Designing a minibinder against an ABM domain-containing protein

The target is an ABM domain-containing protein from Actinomycetes.

Target sequence: MKFTMLTLRPAPGRVDDLIAYYRAAGILEASGALSSQVLVPDDDPGTVVVTALWADPAAYAAWQNSPERLEFSRGMTPFFGSADSAHTREFQAEHGYVPAT

Starting minibinder sequence: SIEELAEEILRLAKEDKEDRRWMLFVMQSNPQLRLFIAEKLLKGGINLTEKEAKEVARIMYKDGMPYFKEVLEKALR

Folding the sequences together gives this model.
Amino acid sequence: MKFTMLTLRPAPGRVDDLIAYYRAAGILEASGALSSQVLVPDDDPGTVVVTALWADPAAYAAWQNSPERLEFSRGMTPFFGSADSAHTREFQAEHGYVPAT
Amino acid sequence: SIEELAEEILRLAKEDKEDRRWMLFVMQSNPQLRLFIAEKLLKGGINLTEKEAKEVARIMYKDGMPYFKEVLEKALR
């Protein structure tokens, strides 16, 4: 499996707007990820981290190359004001656990 | 295709300042599109300001392509 982490640094005072956009536009739901989250670090509340777990590298590549992802990125551009607004890290998922209910 | 997406971004960024900000955001957040967009910028697809060209060069330097910075700056002069 593949795991991805998108770190976003919106303009001051725009964190809640970015989160609201993710929620309202249904971006996580459109991605095809196995699981995905929008997070705010406890020690850095000006940052938004979007995580996703993918079945394989091809599932992530399909999302990256989709016109829909591109359109979502266009809609969120107004929330950013600086050059160092986004960074992506990719991981090979070597182990995971989801407890039984 | 990824080439078609990069062409569309450049077409939009040529005519509109807000779409150019979007292009720079895409280059920061999407490593694959970053390379295709950067390649088309080298071919002179749009006239970047000096600030924008430095920003592209910085994005590409983080990607491990330091020679791109020098080539891009020369293409803008």

Every structure and binding outcome here is computed rather than measured.

Does L5A favour binding or disfavour it? Leu5, in the binder's first helix, rests against the target's Asn65, Pro67 and Leu70. Neither, the prediction suggests, so the starting design remains the parent sequence. Alanine only grazes Asn65 and Leu70, and the binder's Val26 loses its contact with Leu70. Apparently this much packing can be spared.

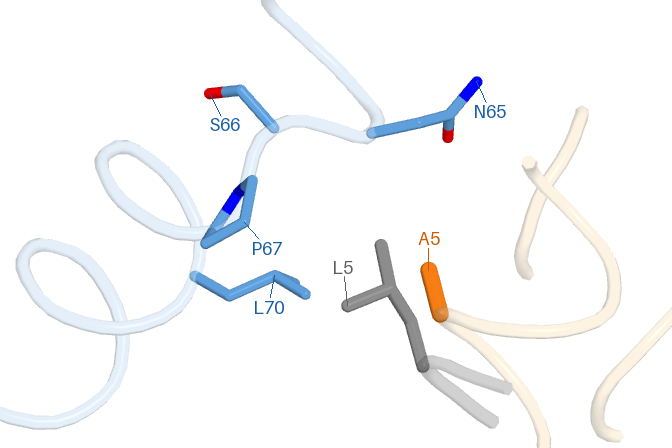
L5A beside target Asn65, Ser66, Pro67 and Leu70, with the old side chain gray, the new one orange and target residues blue. Throughout, dashed lines are the polar contacts of just the one model drawn; only those that persist from model to model count as bonds in the text.

Is binding increased, decreased or unchanged by Q32N? Gln32, in the binder's third helix, makes only glancing contact with target Gln64 and Asn65. Predicted binding is increased, and this variant becomes the parent sequence. Asn32 lies against Gln64 and hydrogen bonds to it. The amide is now on a side chain one carbon shorter, which probably places it better.

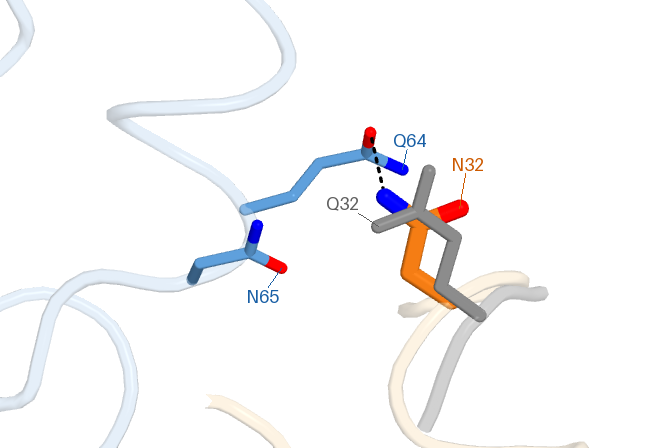
Q32N beside target Gln64 and Asn65.

Could Q28R boost affinity? Gln28, in the binder's second helix, hydrogen bonds to the backbone of target Ser85 and Ala86 and leans on Ala86. No, predicted binding falls steeply, and Gln28 stays. The variant cannot be placed reliably on the target. Glutamine can both donate and accept hydrogen bonds, which suits an exposed backbone, whereas the longer, charged arginine side chain only donates and may not fit.

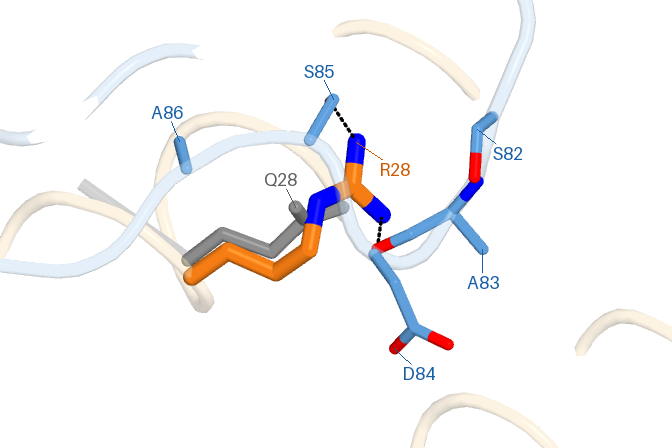
Q28R beside the target stretch from Ser82 to Ala86.

Does the R21K variant outperform the parent sequence? Arg21, in the binder's second helix, lies against target Thr77 and hydrogen bonds to the backbone of Phe80. No, predicted performance is on par, and the substitution is set aside. Lysine loses the hydrogen bond and just brushes Thr77, suggesting that this bond contributes little.

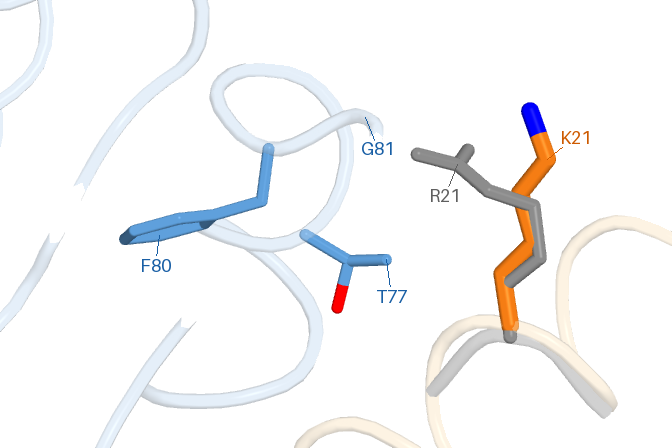
R21K beside target Thr77, Phe80 and Gly81.

Does L5Y+R21L+W22D favour binding or disfavour it? The binder's Leu5 meets target Asn65, Pro67 and Leu70, its Arg21 meets Thr77 and Phe80, and its Trp22 covers Leu70 and Arg74 while hydrogen bonding to Ser73. It strongly disfavours predicted binding and is dropped. No dependable bound arrangement emerges. Putting a small, charged aspartate against nonpolar Leu70 is plausibly costly, but any of the three substitutions could contribute.

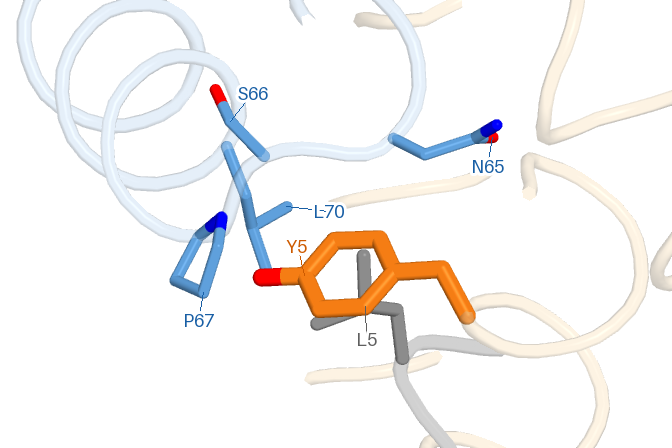
L5Y beside target Asn65, Ser66, Pro67 and Leu70.

How should we classify binding after F25S: increased, decreased or unchanged? Phe25 reaches from the binder's second helix to target Leu8, Ser73, Met76, Phe80, Ser85 and Ala86. Greatly decreased, by prediction, so Phe25 stays. The modelled complex becomes uncertain. The ring appears to anchor the binder in a largely hydrophobic pocket that a small, polar serine cannot fill.

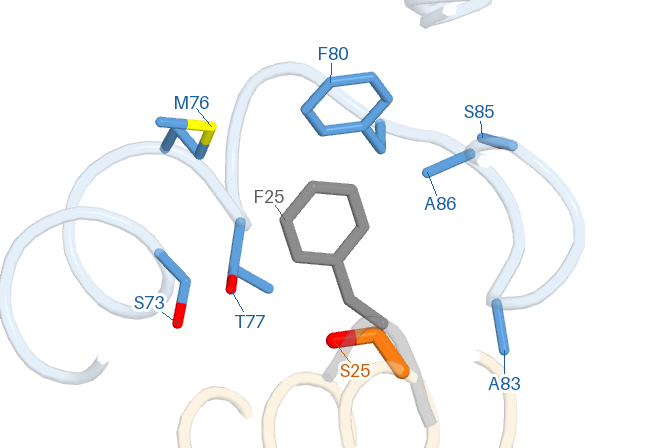
F25S among target residues including Ser73, Met76, Phe80, Ser85 and Ala86.

Could I2T+W22E+F25W strengthen binding? Ile2, in the binder's first helix, touches target Asn65, while the binder's Trp22 meets Leu70, Ser73 and Arg74 and its Phe25 fills the pocket. No, it is expected to weaken binding greatly, and the parent sequence stands. With no trustworthy placement to inspect, we can only suspect that tryptophan overfills the pocket or that glutamate suits Leu70 poorly.

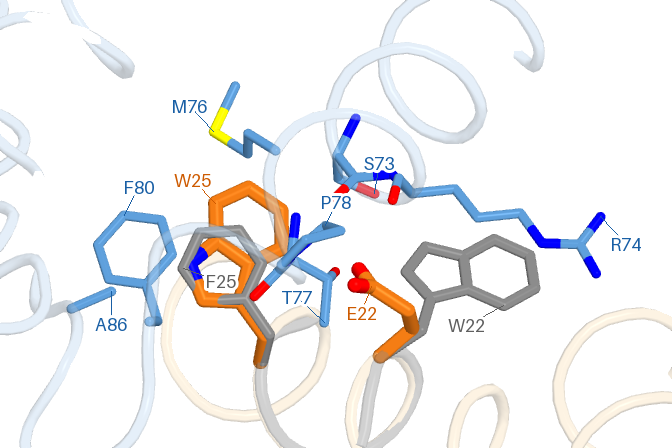
W22E+F25W laid onto the parent sequence's pose, near target residues including Ser73, Arg74, Met76 and Phe80.

Is it fair to say that L5W+L12E+P31Y outperforms the parent sequence? The binder's Leu5 sits on target Asn65, Pro67 and Leu70, its Leu12 skims Arg74, and its Pro31, in the third helix, skims Gln64, Thr88 and Glu90. No, it is predicted to underperform and is not kept. Its position on the target is unresolved. Two new aromatic side chains may crowd the interface, though their effects cannot be separated from the glutamate's.

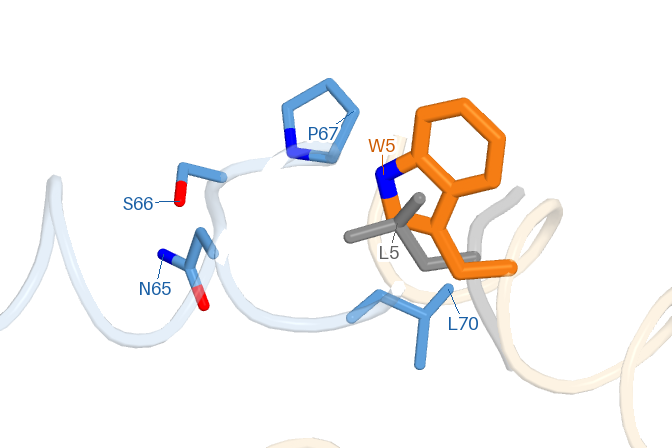
L5W beside target Asn65, Ser66, Pro67 and Leu70.

Does I9F+N30E+P31Y help binding or hinder it? Ile9, in the binder's first helix, contacts target Leu70. The binder's loop residue Asn30 hydrogen bonds to the backbone of target Gln64, and neighbouring Pro31 makes only light contact. It severely hinders predicted binding and is discarded. The new contacts cannot be read reliably. Added bulk, a lost hydrogen bond or the loss of proline's rigidity could each be responsible.

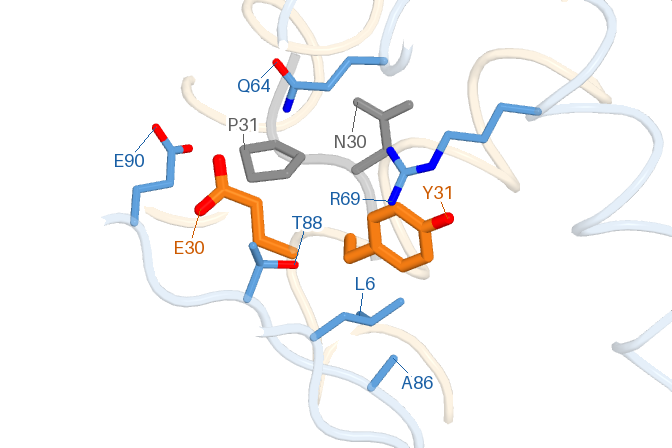
N30E+P31Y laid onto the parent sequence's pose, near target residues including Gln64, Arg69, Thr88 and Glu90.

Does binding rise, fall or hold with I9R+P31Y+R58K? The binder's Ile9 rests on target Leu70, its Pro31 grazes Gln64, Thr88 and Glu90, and its Arg58, in the fourth helix, grazes Ala83 and Asp84. Computed binding falls sharply, and nothing is carried forward. No convincing complex forms in the model. Arginine may be a poor partner for Leu70. P31Y has now appeared in three weaker predictions, making it suspect, but never alone.

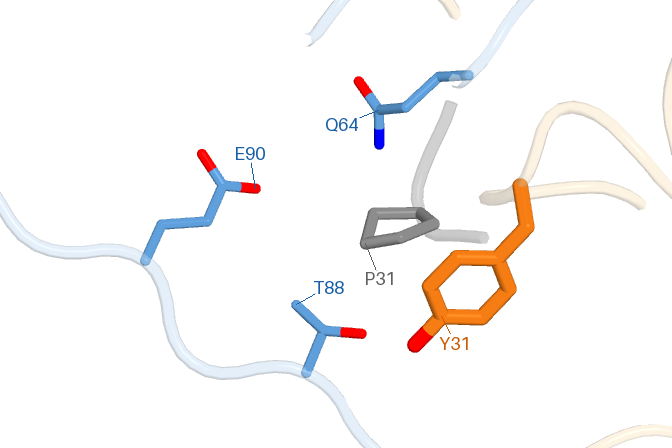
P31Y beside target Gln64, Thr88 and Glu90.

Could D19E+W22V+N30P boost affinity? Asp19, in the binder's second helix, forms a salt bridge with target Arg74. The binder's Trp22 meets Leu70, Ser73 and Arg74, and its Asn30 bonds to the Gln64 backbone. No, expected affinity is much lower, and the parent sequence stays. The binding geometry is uncertain. Proline lacks asparagine's side-chain amide and may distort the loop, valine is short and less suited to a helix, and glutamate could shift the salt bridge.

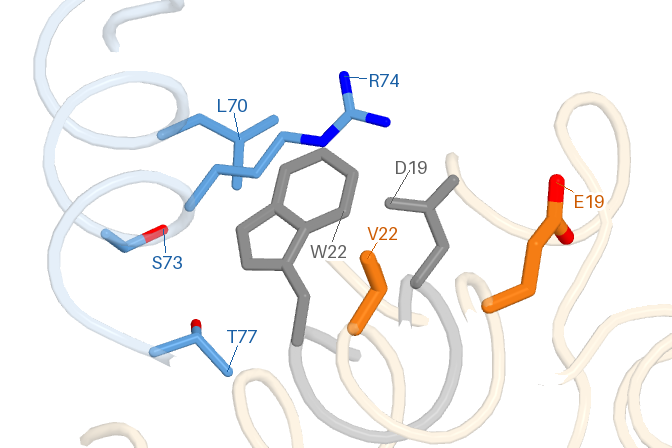
D19E+W22V laid onto the parent sequence's pose, beside target Leu70, Ser73, Arg74 and Thr77.

Does the W22L variant outperform the parent sequence? The binder's Trp22 lies across target Leu70 and Arg74 and hydrogen bonds to Ser73. Yes, it is predicted to bind better and becomes the parent sequence. Leu22 gives up the hydrogen bond but nestles against Leu70, Ser73, Arg74 and Thr77. The binder's Arg21 gains a hydrogen bond to the Thr77 backbone, its Phe25 gains contact with Thr77, and its Asn30 gains a bond to Gln64, although its Val26 leaves Leu70. A compact, helix-friendly hydrophobic residue probably lets the second helix settle better. Aspartate, glutamate and valine lack that combination, but were tried only alongside other substitutions.

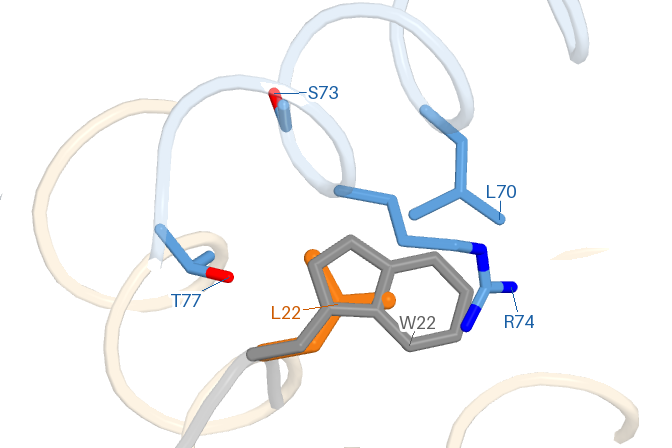
W22L beside target Leu70, Ser73, Arg74 and Thr77.

Does S1G+I2P+K62R favour binding or disfavour it? The binder's Ser1 has no lasting target contact, its Ile2 touches Asn65, and its Lys62, in the fourth helix, forms a salt bridge with Asp84. It favours predicted binding, and all three substitutions enter the parent sequence. Gly1 remains free and Pro2 still touches Asn65. Arg62 trades the salt bridge for hydrogen bonds to target His87 and the Ala86 backbone, and lies against His87. The binder's Asn32 gains a backbone hydrogen bond to target Gln64 as its Asn30 loses a bond there. Arginine's broad guanidinium group is a tempting explanation, but its contribution is not isolated.

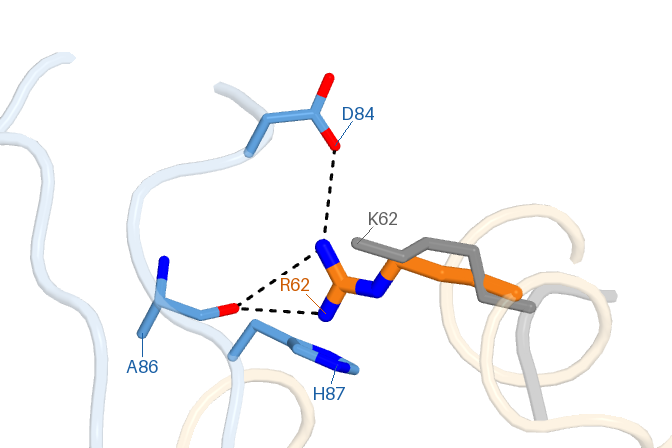
K62R beside target Asp84, Ala86 and His87.

Is binding increased, decreased or unchanged by R21K+K51E+F68Y? The binder's Arg21 now only brushes target Gly81, while its Lys51 and Phe68, in the fourth and fifth helices, make no persistent target contact. Essentially unchanged, by prediction, so the variant is not adopted. Lys21 rests on target Thr77 and hydrogen bonds to the backbone of Thr77 and Phe80, while Glu51 and Tyr68 stay off the interface. Again, bonds from position 21 seem to count for little.

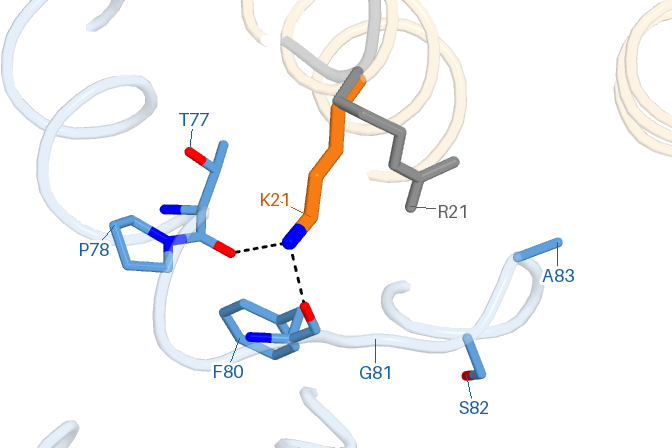
R21K near target residues including Thr77, Phe80 and Gly81.

Could R21K alone boost affinity in this parent sequence, where the binder's Arg21 just reaches target Gly81? No, predicted binding stays level, and arginine is retained. This time Lys21 holds no consistent contact with the target. Its contacts come and go without moving the outcome, which suggests a mobile, tolerant position.

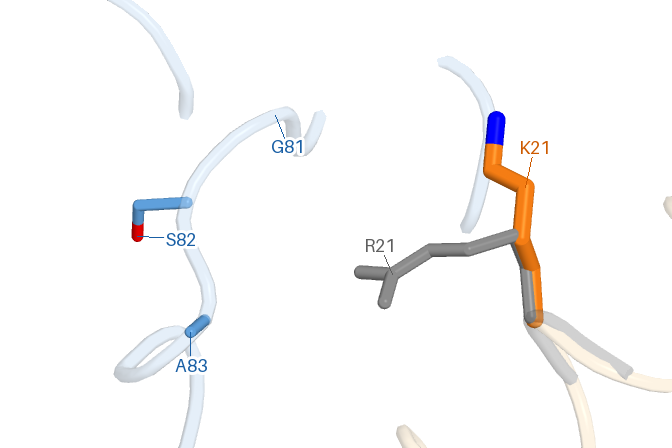
R21K beside target Gly81, Ser82 and Ala83.

Can we say that the L5Y variant outperforms the parent sequence? The binder's Leu5 currently sits against target Pro67 and Leu70. No, it is predicted to underperform by a wide margin, so leucine stays. Tyr5 keeps Pro67 but loses Leu70, and the binder's Asn32 loses its backbone hydrogen bond to target Gln64. Alanine is tolerated in the starting design, while every variant with tyrosine or tryptophan here fares worse, so excess bulk is a likelier cause than lost packing alone.

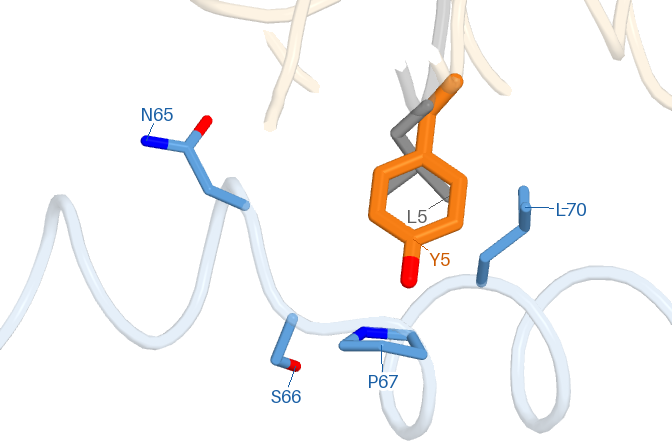
L5Y beside target Asn65, Ser66, Pro67 and Leu70.

Does K51E help binding or hinder it? Lys51, in the binder's fourth helix, has no regular partner on the target. Neither, according to the prediction, and the parent sequence is kept. Glu51 finds no partner either, and although the binder's Arg62 loses its hydrogen bond to target His87, the charge reversal seems too peripheral to matter.

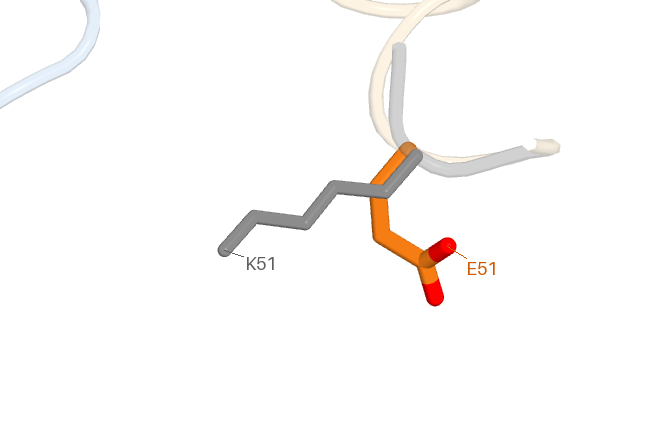
K51E, with no target residue close enough to be drawn.

Does binding rise, fall or hold with D63Y+F68Y+A75N? Asp63, in the binder's fourth helix, lightly touches target His87, while Phe68 and Ala75, in its fifth, lie off the interface. Predicted binding rises, and all three substitutions are carried forward. Tyr63 still only skims His87, and Tyr68 and Asn75 form no stable target contacts, so the contacts do not explain the gain.

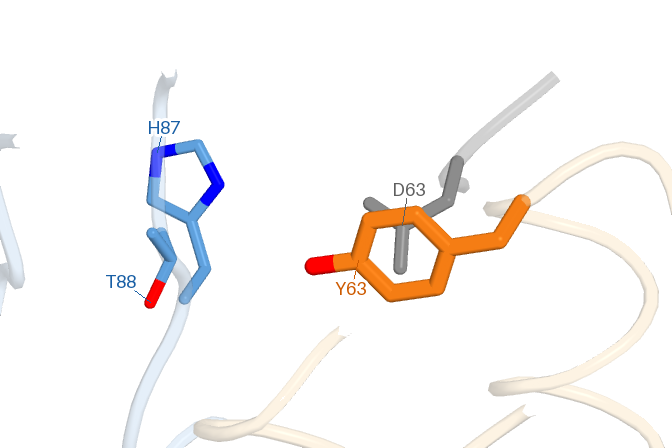
D63Y beside target His87 and Thr88.

That variant is the best overall, carrying S1G+I2P+W22L+Q32N+K62R+D63Y+F68Y+A75N. It is predicted to bind far better than the starting design, with a confidently modelled interface.

Final minibinder sequence: GPEELAEEILRLAKEDKEDRRLMLFVMQSNPNLRLFIAEKLLKGGINLTEKEAKEVARIMYRYGMPYYKEVLEKNLR

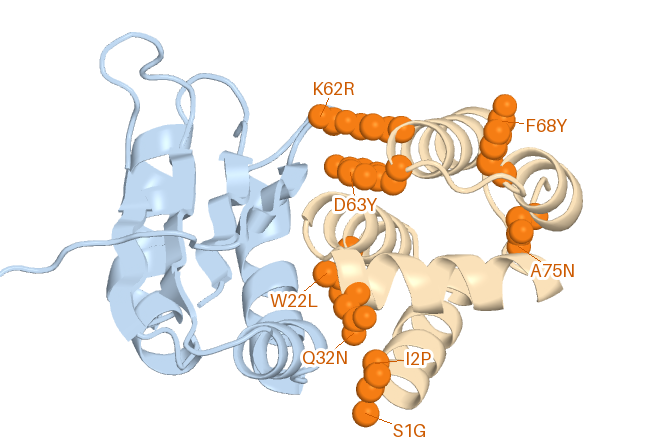
The whole final complex, with the target pale blue, the binder pale orange and side chains that differ from the start as orange spheres.

What, then, does this target want from a binder? The predictions favour an interface built around the binder's second helix. Phe25 fills the pocket lined by target Leu8, Met76 and Phe80, Gln28 offers an amide to the target backbone at Ala83, Ser85 and Ala86, and Leu22 fits against target Leu70, Ser73, Arg74 and Thr77. The binder's Ile9 on target Leu70 and its Asp19 paired with target Arg74 also persist, though neither is tested alone.

Around this core, the predictions favour a short amide at binder position 32, which joins Asn30 beside target Gln64, and a modest aliphatic side chain at position 5. The binder's fourth helix supplies Arg58 to target Asp84 and Arg62 to target His87. Arg62, like the substitutions at positions 1, 2, 63, 68 and 75, is supported only as part of a group. Binder position 21 accepts arginine or lysine, and position 51 accepts either charge.

The predictions argue against serine at binder position 25, arginine at 28 and large aromatic rings at 5. More tentatively, since the evidence comes from combined substitutions, they favour avoiding acidic residues at 22 and leaving Ile9, Asn30 and Pro31 in place.